Designing a minibinder for the molybdopterin synthase catalytic subunit

The target was the catalytic subunit of a bacterial molybdopterin synthase, an enzyme of molybdenum cofactor biosynthesis. Its site combined a helical face with neighbouring strands and loops, where charged residues bordered aromatic side chains. All structures and changes in binding were computed, and none was checked by experiment.

Target sequence: MSVSAILRSGPFRADAELGLFLGGRQGDGAVVTFVGLARDSAVDGPVSGLYLDHYPGFTERSLETIAADAARRFAISDIHVVHRCGGVRPGEAIVFVAVAAPHRRAAFEAADYLMDRLKTEAAFWKREDGPDGSRWIEPTDNDRADRARWSD

Starting minibinder, 66 residues: RPATEEDFEALNERLTRMVAEGAPKAELEAAAEEALEAAQDLQERGVGTGWFQRIDKETLEAVKAR

Folding the sequences together gives this model.
Amino acid sequence: MSVSAILRSGPFRADAELGLFLGGRQGDGAVVTFVGLARDSAVDGPVSGLYLDHYPGFTERSLETIAADAARRFAISDIHVVHRCGGVRPGEAIVFVAVAAPHRRAAFEAADYLMDRLKTEAAFWKREDGPDGSRWIEPTDNDRADRARWSD
Amino acid sequence: RPATEEDFEALNERLTRMVAEGAPKAELEAAAEEALEAAQDLQERGVGTGWFQRIDKETLEAVKAR
Repeated sequence: MSVSAILRSGPFRADAELGLFLGGRQGDGAVVTFVGLARDSAVDGPVSGLYLDHYPGFTERSLETIAADAARRFAISDIHVVHRCGGVRPGEAIVFVAVAAPHRRAAFEAADYLMDRLKTEAAFWKREDGPDGSRWIEPTDNDRADRARWSD
Repeated sequence: RPATEEDFEALNERLTRMVAEGAPKAELEAAAEEALEAAQDLQERGVGTGWFQRIDKETLEAVKAR
């Protein structure tokens, strides 16, 4: 079992992260990946950028805590999470999640769980920038409902 | 002992007051970390979500600006 969660202040290549994660595996029958992308629109209109503020040191630990919890909950072999901080432009990856497991169900469930926890519980403060100004945003009601699907 | 919701609210209110009163940076950093740790403890025990975001963004910016 290995767990990696990394915070990046600049753009990263999700395809490169996947390539590294796949390398050398022989005992796992499944790898599930999720890539969250910054969109150019939200419910309130066009979005020109996303800014992900964090608290240095603490935010990194919050990511590690979430990833370690997923590793305890599911029958999986490996987790790799890369999450952006700072300014993120439309089309850039915000988050990469990869989970390796012997069987697909645990890999899918762990990836799904990881994202539900990351979206609601990682120590980030998110700002959307648009042509009419900027606003700080919180997890949506749907995000909170998705998180609530998982028992503690 | 594990943090309660009331513990977090007190720490958060205290941090806000300290910023408004111009407390020294080291004291602000310690208070911010206490509030953040209380928020994390609540989330890890399943007491809800969004605790980090309840800390006022302007307050945190004042702590970080030093």

Below, names such as Y55 always denote target residues, and binder residues are given by position. The starting sequence was the first working design, and each candidate was compared with the working design of the moment.

1. The first candidate changed E to R at position 29, which grazed Y55, and L to K at position 36, which lay against Y55, F58 and W125. The predicted loss was large. No reliable complex emerged, possibly because lysine brought a charge into an aromatic patch.

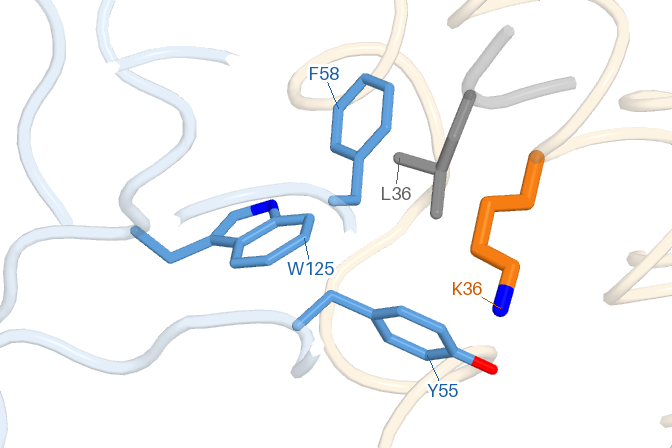
L to K at position 36 near Y55, F58 and W125, with the old side chain gray, the new one orange and target residues blue. Dashes in these pictures mark polar contacts in a single prediction; a bond that most other predictions lack is treated as absent in the text.

2. Next came E to A at position 44, which brushed T65, and K to P at position 57, which touched W125 and W136 and formed a salt bridge with D53. The calculation strongly favored the pair, and both edits entered the working design. Proline kept both tryptophan contacts, and binder positions 53, 55 and 58 gained hydrogen bonds. Its rigid ring may have organized the start of helix 3 and the preceding loop, although the edit was not tested alone.

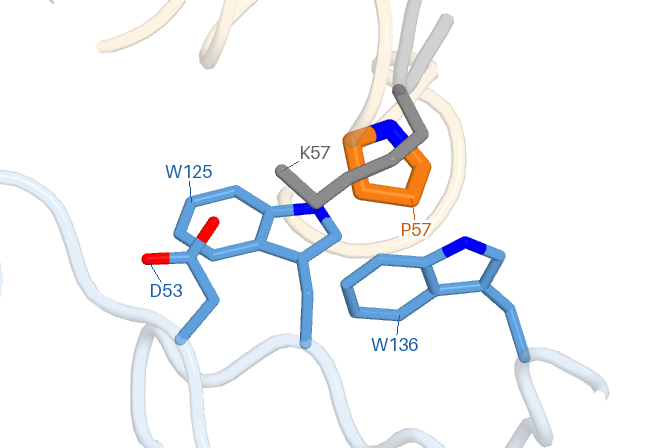
K to P at position 57, with D53, W125 and W136.

3. The edits were E to F at position 61, near the like-charged D53, and K to H at position 64, which paired with D53, hydrogen-bonded to the H54 backbone and touched Y55. Together they were predicted to diminish binding. Histidine met Y55 and P56 but made neither polar link, a plausible cost.

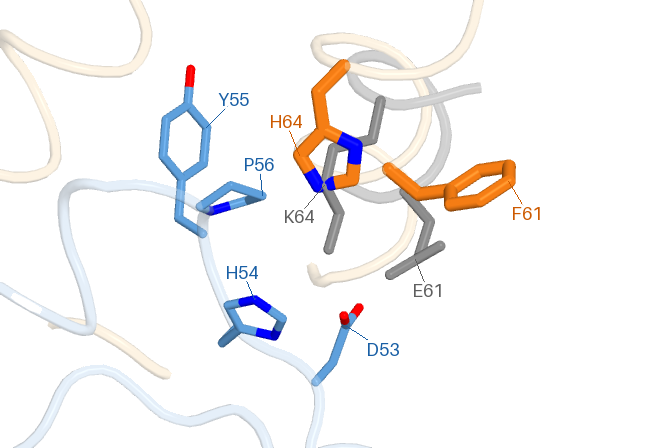
K to H at position 64 and E to F at position 61, with D53, H54 and Y55.

4. This candidate combined P to S at position 57, against both tryptophans, with K to V at position 64, the partner of D53. The predicted effect was negative. Serine retained only W125 and valine only Y55, so either edit could have loosened helix 3's hold.

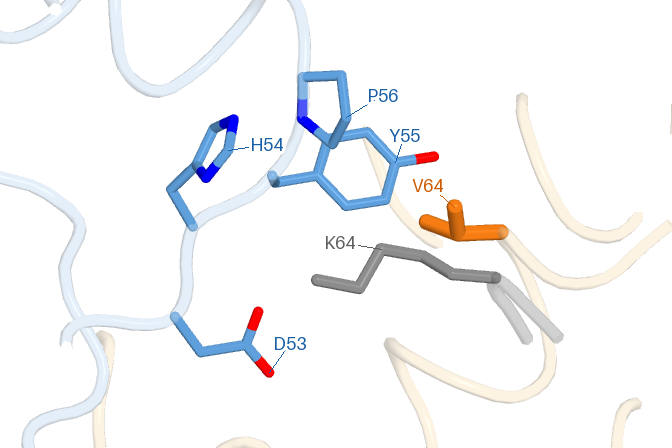
K to V at position 64, with D53, H54 and Y55.

5. In the binder's loop, F to S at position 52 accompanied Q to L at position 53. Phenylalanine had rested on A123 and W125, while glutamine hydrogen-bonded to the backbone of A122 and F124. The candidate was strongly disfavored by the calculation. It could not be placed reliably, perhaps because the loop lost packing and hydrogen bonding together.

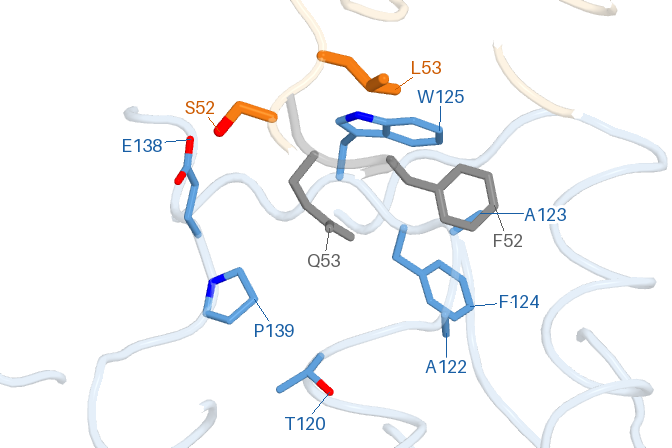
F to S at position 52 and Q to L at position 53, overlaid on the earlier design's pose beside A122 through W125.

6. An edit of A to R at position 23, which had no lasting target contact, joined L to I at position 60, against Y55 and W125. A predicted gain followed, and both were carried forward. Arginine found no steady partner and isoleucine kept the same neighbours, while binder position 37 gained a salt bridge with R61. A small shift in fit may have helped, but the edited residues' contacts did not explain it.

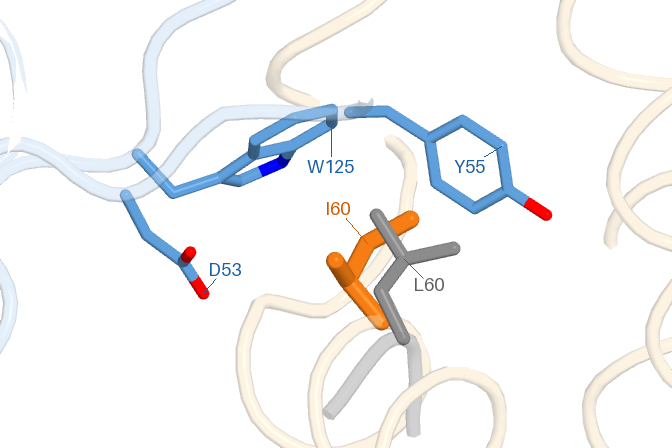
L to I at position 60, with Y55 and W125.

7. The candidate changed E to K at position 33, which lay on Y55 and F58, and P to K at position 57, on W125 and W136. Predicted binding diminished sharply. Position 33 disengaged, while position 57 recovered its salt bridge with D53. That bridge apparently could not offset losing the proline, the packing at position 33, or both.

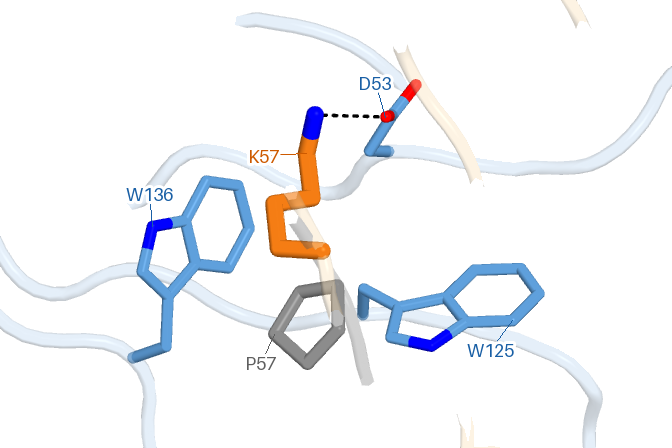
P to K at position 57, with D53, W125 and W136.

8. Helix 2 received Q to M at position 40, which hydrogen-bonded to T65, and A to E at position 44, which scarcely reached it. The edits were predicted to boost binding, and both joined the working design. Methionine spread across F58, R61 and S62, while glutamate paired with R61 and hydrogen-bonded to T65. Together they probably covered the target's helix better, adding nonpolar contact while still giving T65 a polar partner.

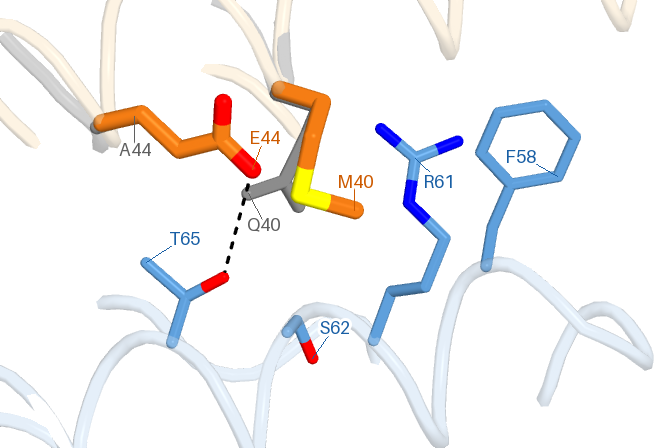
Q to M at position 40 and A to E at position 44, with F58, R61, S62 and T65.

9. Here F to Y at position 52, against S62 and A123, came with E to L at position 58, at the edge of W136. Predicted binding was essentially unchanged, and neither edit was kept. Tyrosine preserved the backbone hydrogen bond to W125 and reached F58, E121 and A122, suggesting room for its hydroxyl. Leucine remained peripheral.

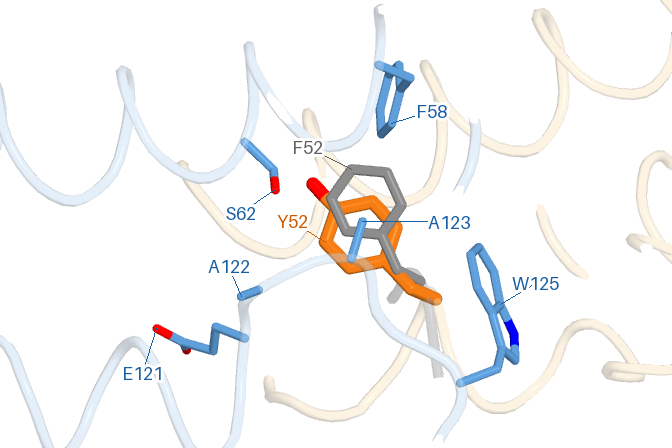
F to Y at position 52, with F58, E121, A123 and W125.

10. The edits were E to L at position 44, the partner of R61 and T65, and I to W at position 60, on Y55 and W125. The result was a large predicted loss. Leucine gave up the polar links. Tryptophan added contacts with D53 and H54, but loop hydrogen bonds to F124 and W125 disappeared, suggesting that its bulk displaced the binder.

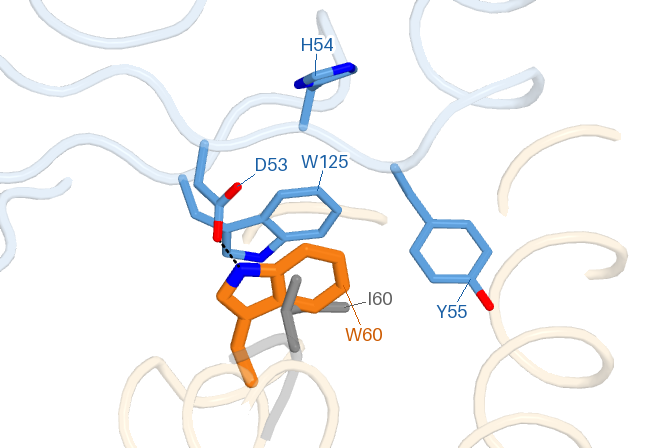
I to W at position 60, with D53, H54, Y55 and W125.

11. This candidate changed T to I at position 49, which hydrogen-bonded to E121, and V to M at position 63, beside Y55. The calculation disfavored it. Both residues kept their neighbours, but isoleucine had no hydroxyl to offer E121, which may explain the loss.

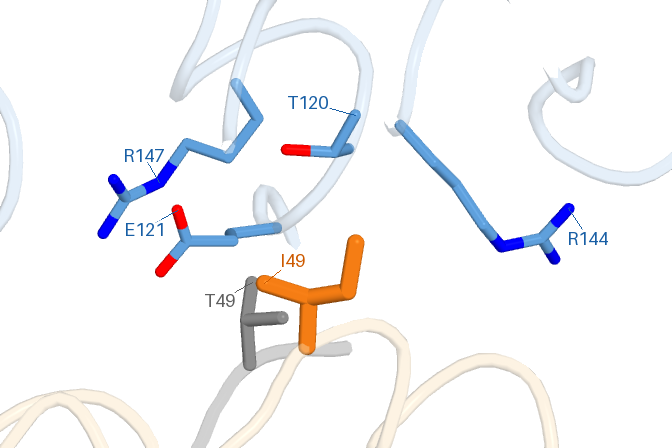
T to I at position 49, with T120, E121 and R144.

12. Helix 3 received I to Y at position 60, against Y55 and W125, and E to N at position 61, which by now paired with R127 and touched W136. The predicted effect was strongly negative. Tyrosine reached D53 and H54, while asparagine lost the salt bridge. Crowding by the ring and removal of the charge were both plausible causes.

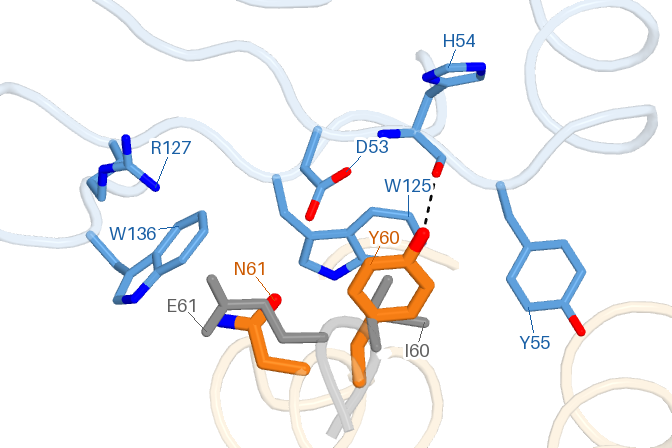
I to Y at position 60 and E to N at position 61, with Y55, W125, R127 and W136.

13. Next were E to R at position 33, on Y55 and F58, and P to N at position 57, on both tryptophans. These were predicted to diminish binding. Arginine only skimmed F58, whereas asparagine kept both contacts. Any cost at position 57 therefore probably reflected shape or flexibility.

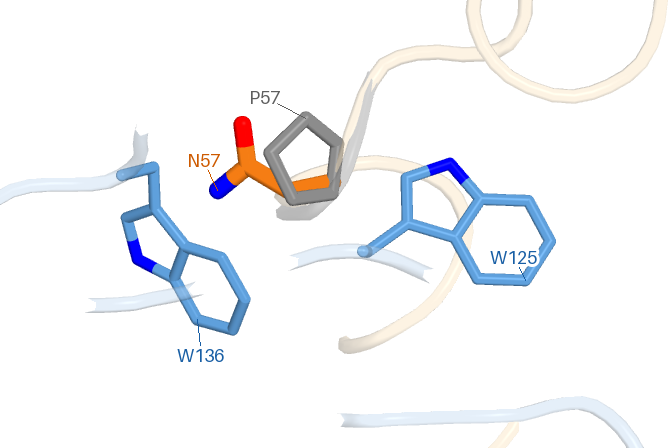
P to N at position 57, with W125 and W136.

14. The candidate paired E to R at position 37, which touched F58 and bridged to R61, with F to I at position 52, against S62 and A123. The calculation showed little difference, and the working design stood. Arginine kept F58, and isoleucine met A123 and W125. Neither the salt bridge nor the aromatic ring seemed essential, though opposing effects could have cancelled.

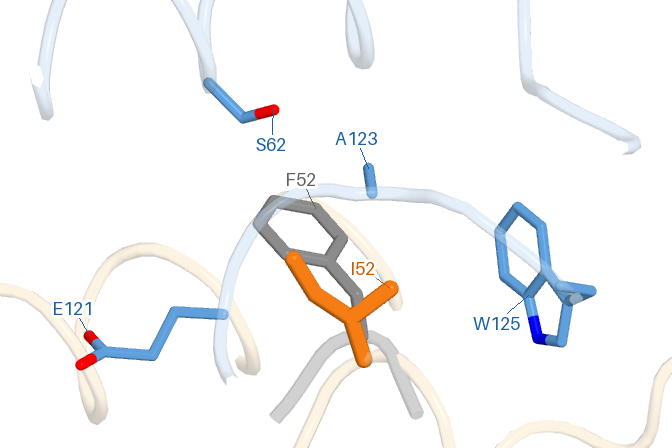
F to I at position 52, with S62, A123 and W125.

15. An edit of L to E at position 36, on Y55 and F58, accompanied E to V at position 58, which grazed W136. A predicted loss resulted. The contacts were unchanged and offered no explanation, although drawing a carboxylate out of water against aromatic rings may have been costly.

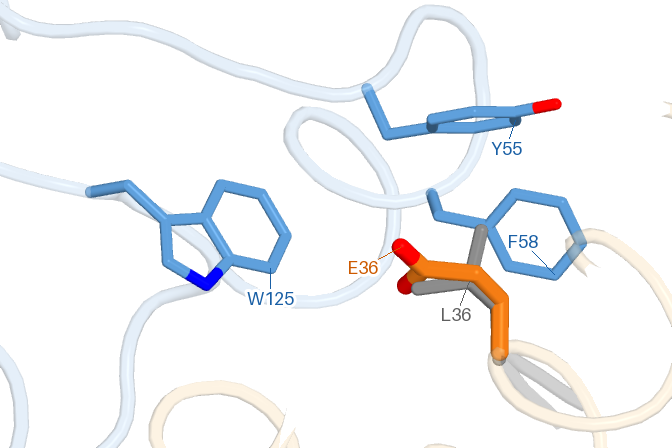
L to E at position 36, with Y55, F58 and W125.

16. The edits were P to K at position 57, on W125 and W136, and K to R at position 64, which engaged D53, H54 and Y55. The calculation heavily disfavored them. Arginine kept all three partners and lysine added a bridge to D53, but position 52 lost its backbone hydrogen bond to W125. This again suggested that proline supported the loop.

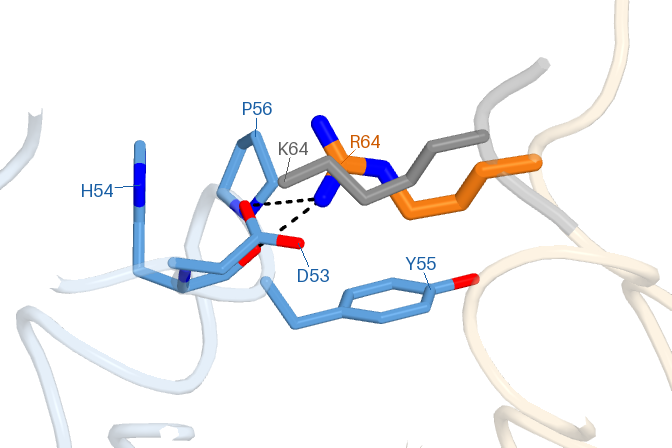
K to R at position 64, with D53, H54 and Y55.

The best design was candidate 8, a large predicted gain over the start. It carried A to R at position 23, Q to M at position 40, K to P at position 57 and L to I at position 60, while position 44 had returned to E.

Final sequence: RPATEEDFEALNERLTRMVAEGRPKAELEAAAEEALEAAMDLQERGVGTGWFQRIDPETIEAVKAR

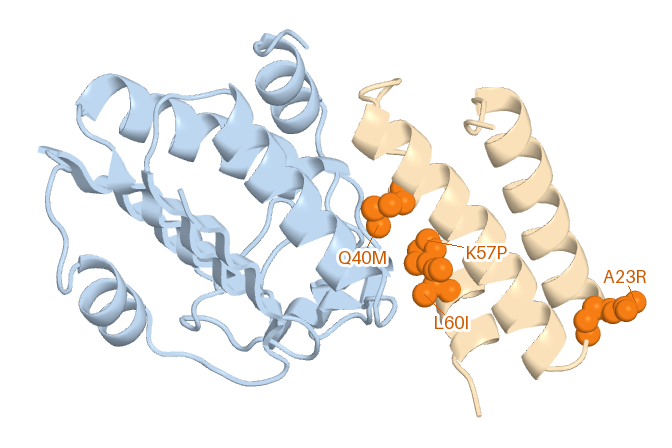
The final complex, with the target pale blue, the binder pale orange and side chains that differ from the start as orange spheres.

Because edits came in pairs, preferences at single positions remained inferences. On helix 2, the predictions favored L at position 36 and M at position 40 over the patch formed by Y55 and F58, flanked by E at positions 33 and 44. In the loop, they favored hydrogen-bonding T and Q at positions 49 and 53, and a sizeable hydrophobic side chain (F, Y or I) at position 52. On helix 3, they favored P at position 57 against W125 and W136, compact I at position 60, E at position 61 facing R127, and K at position 64 facing D53. They disfavored candidates that put a charge at position 36, a positive residue at position 33 or a large ring at position 60, and every candidate that replaced the proline.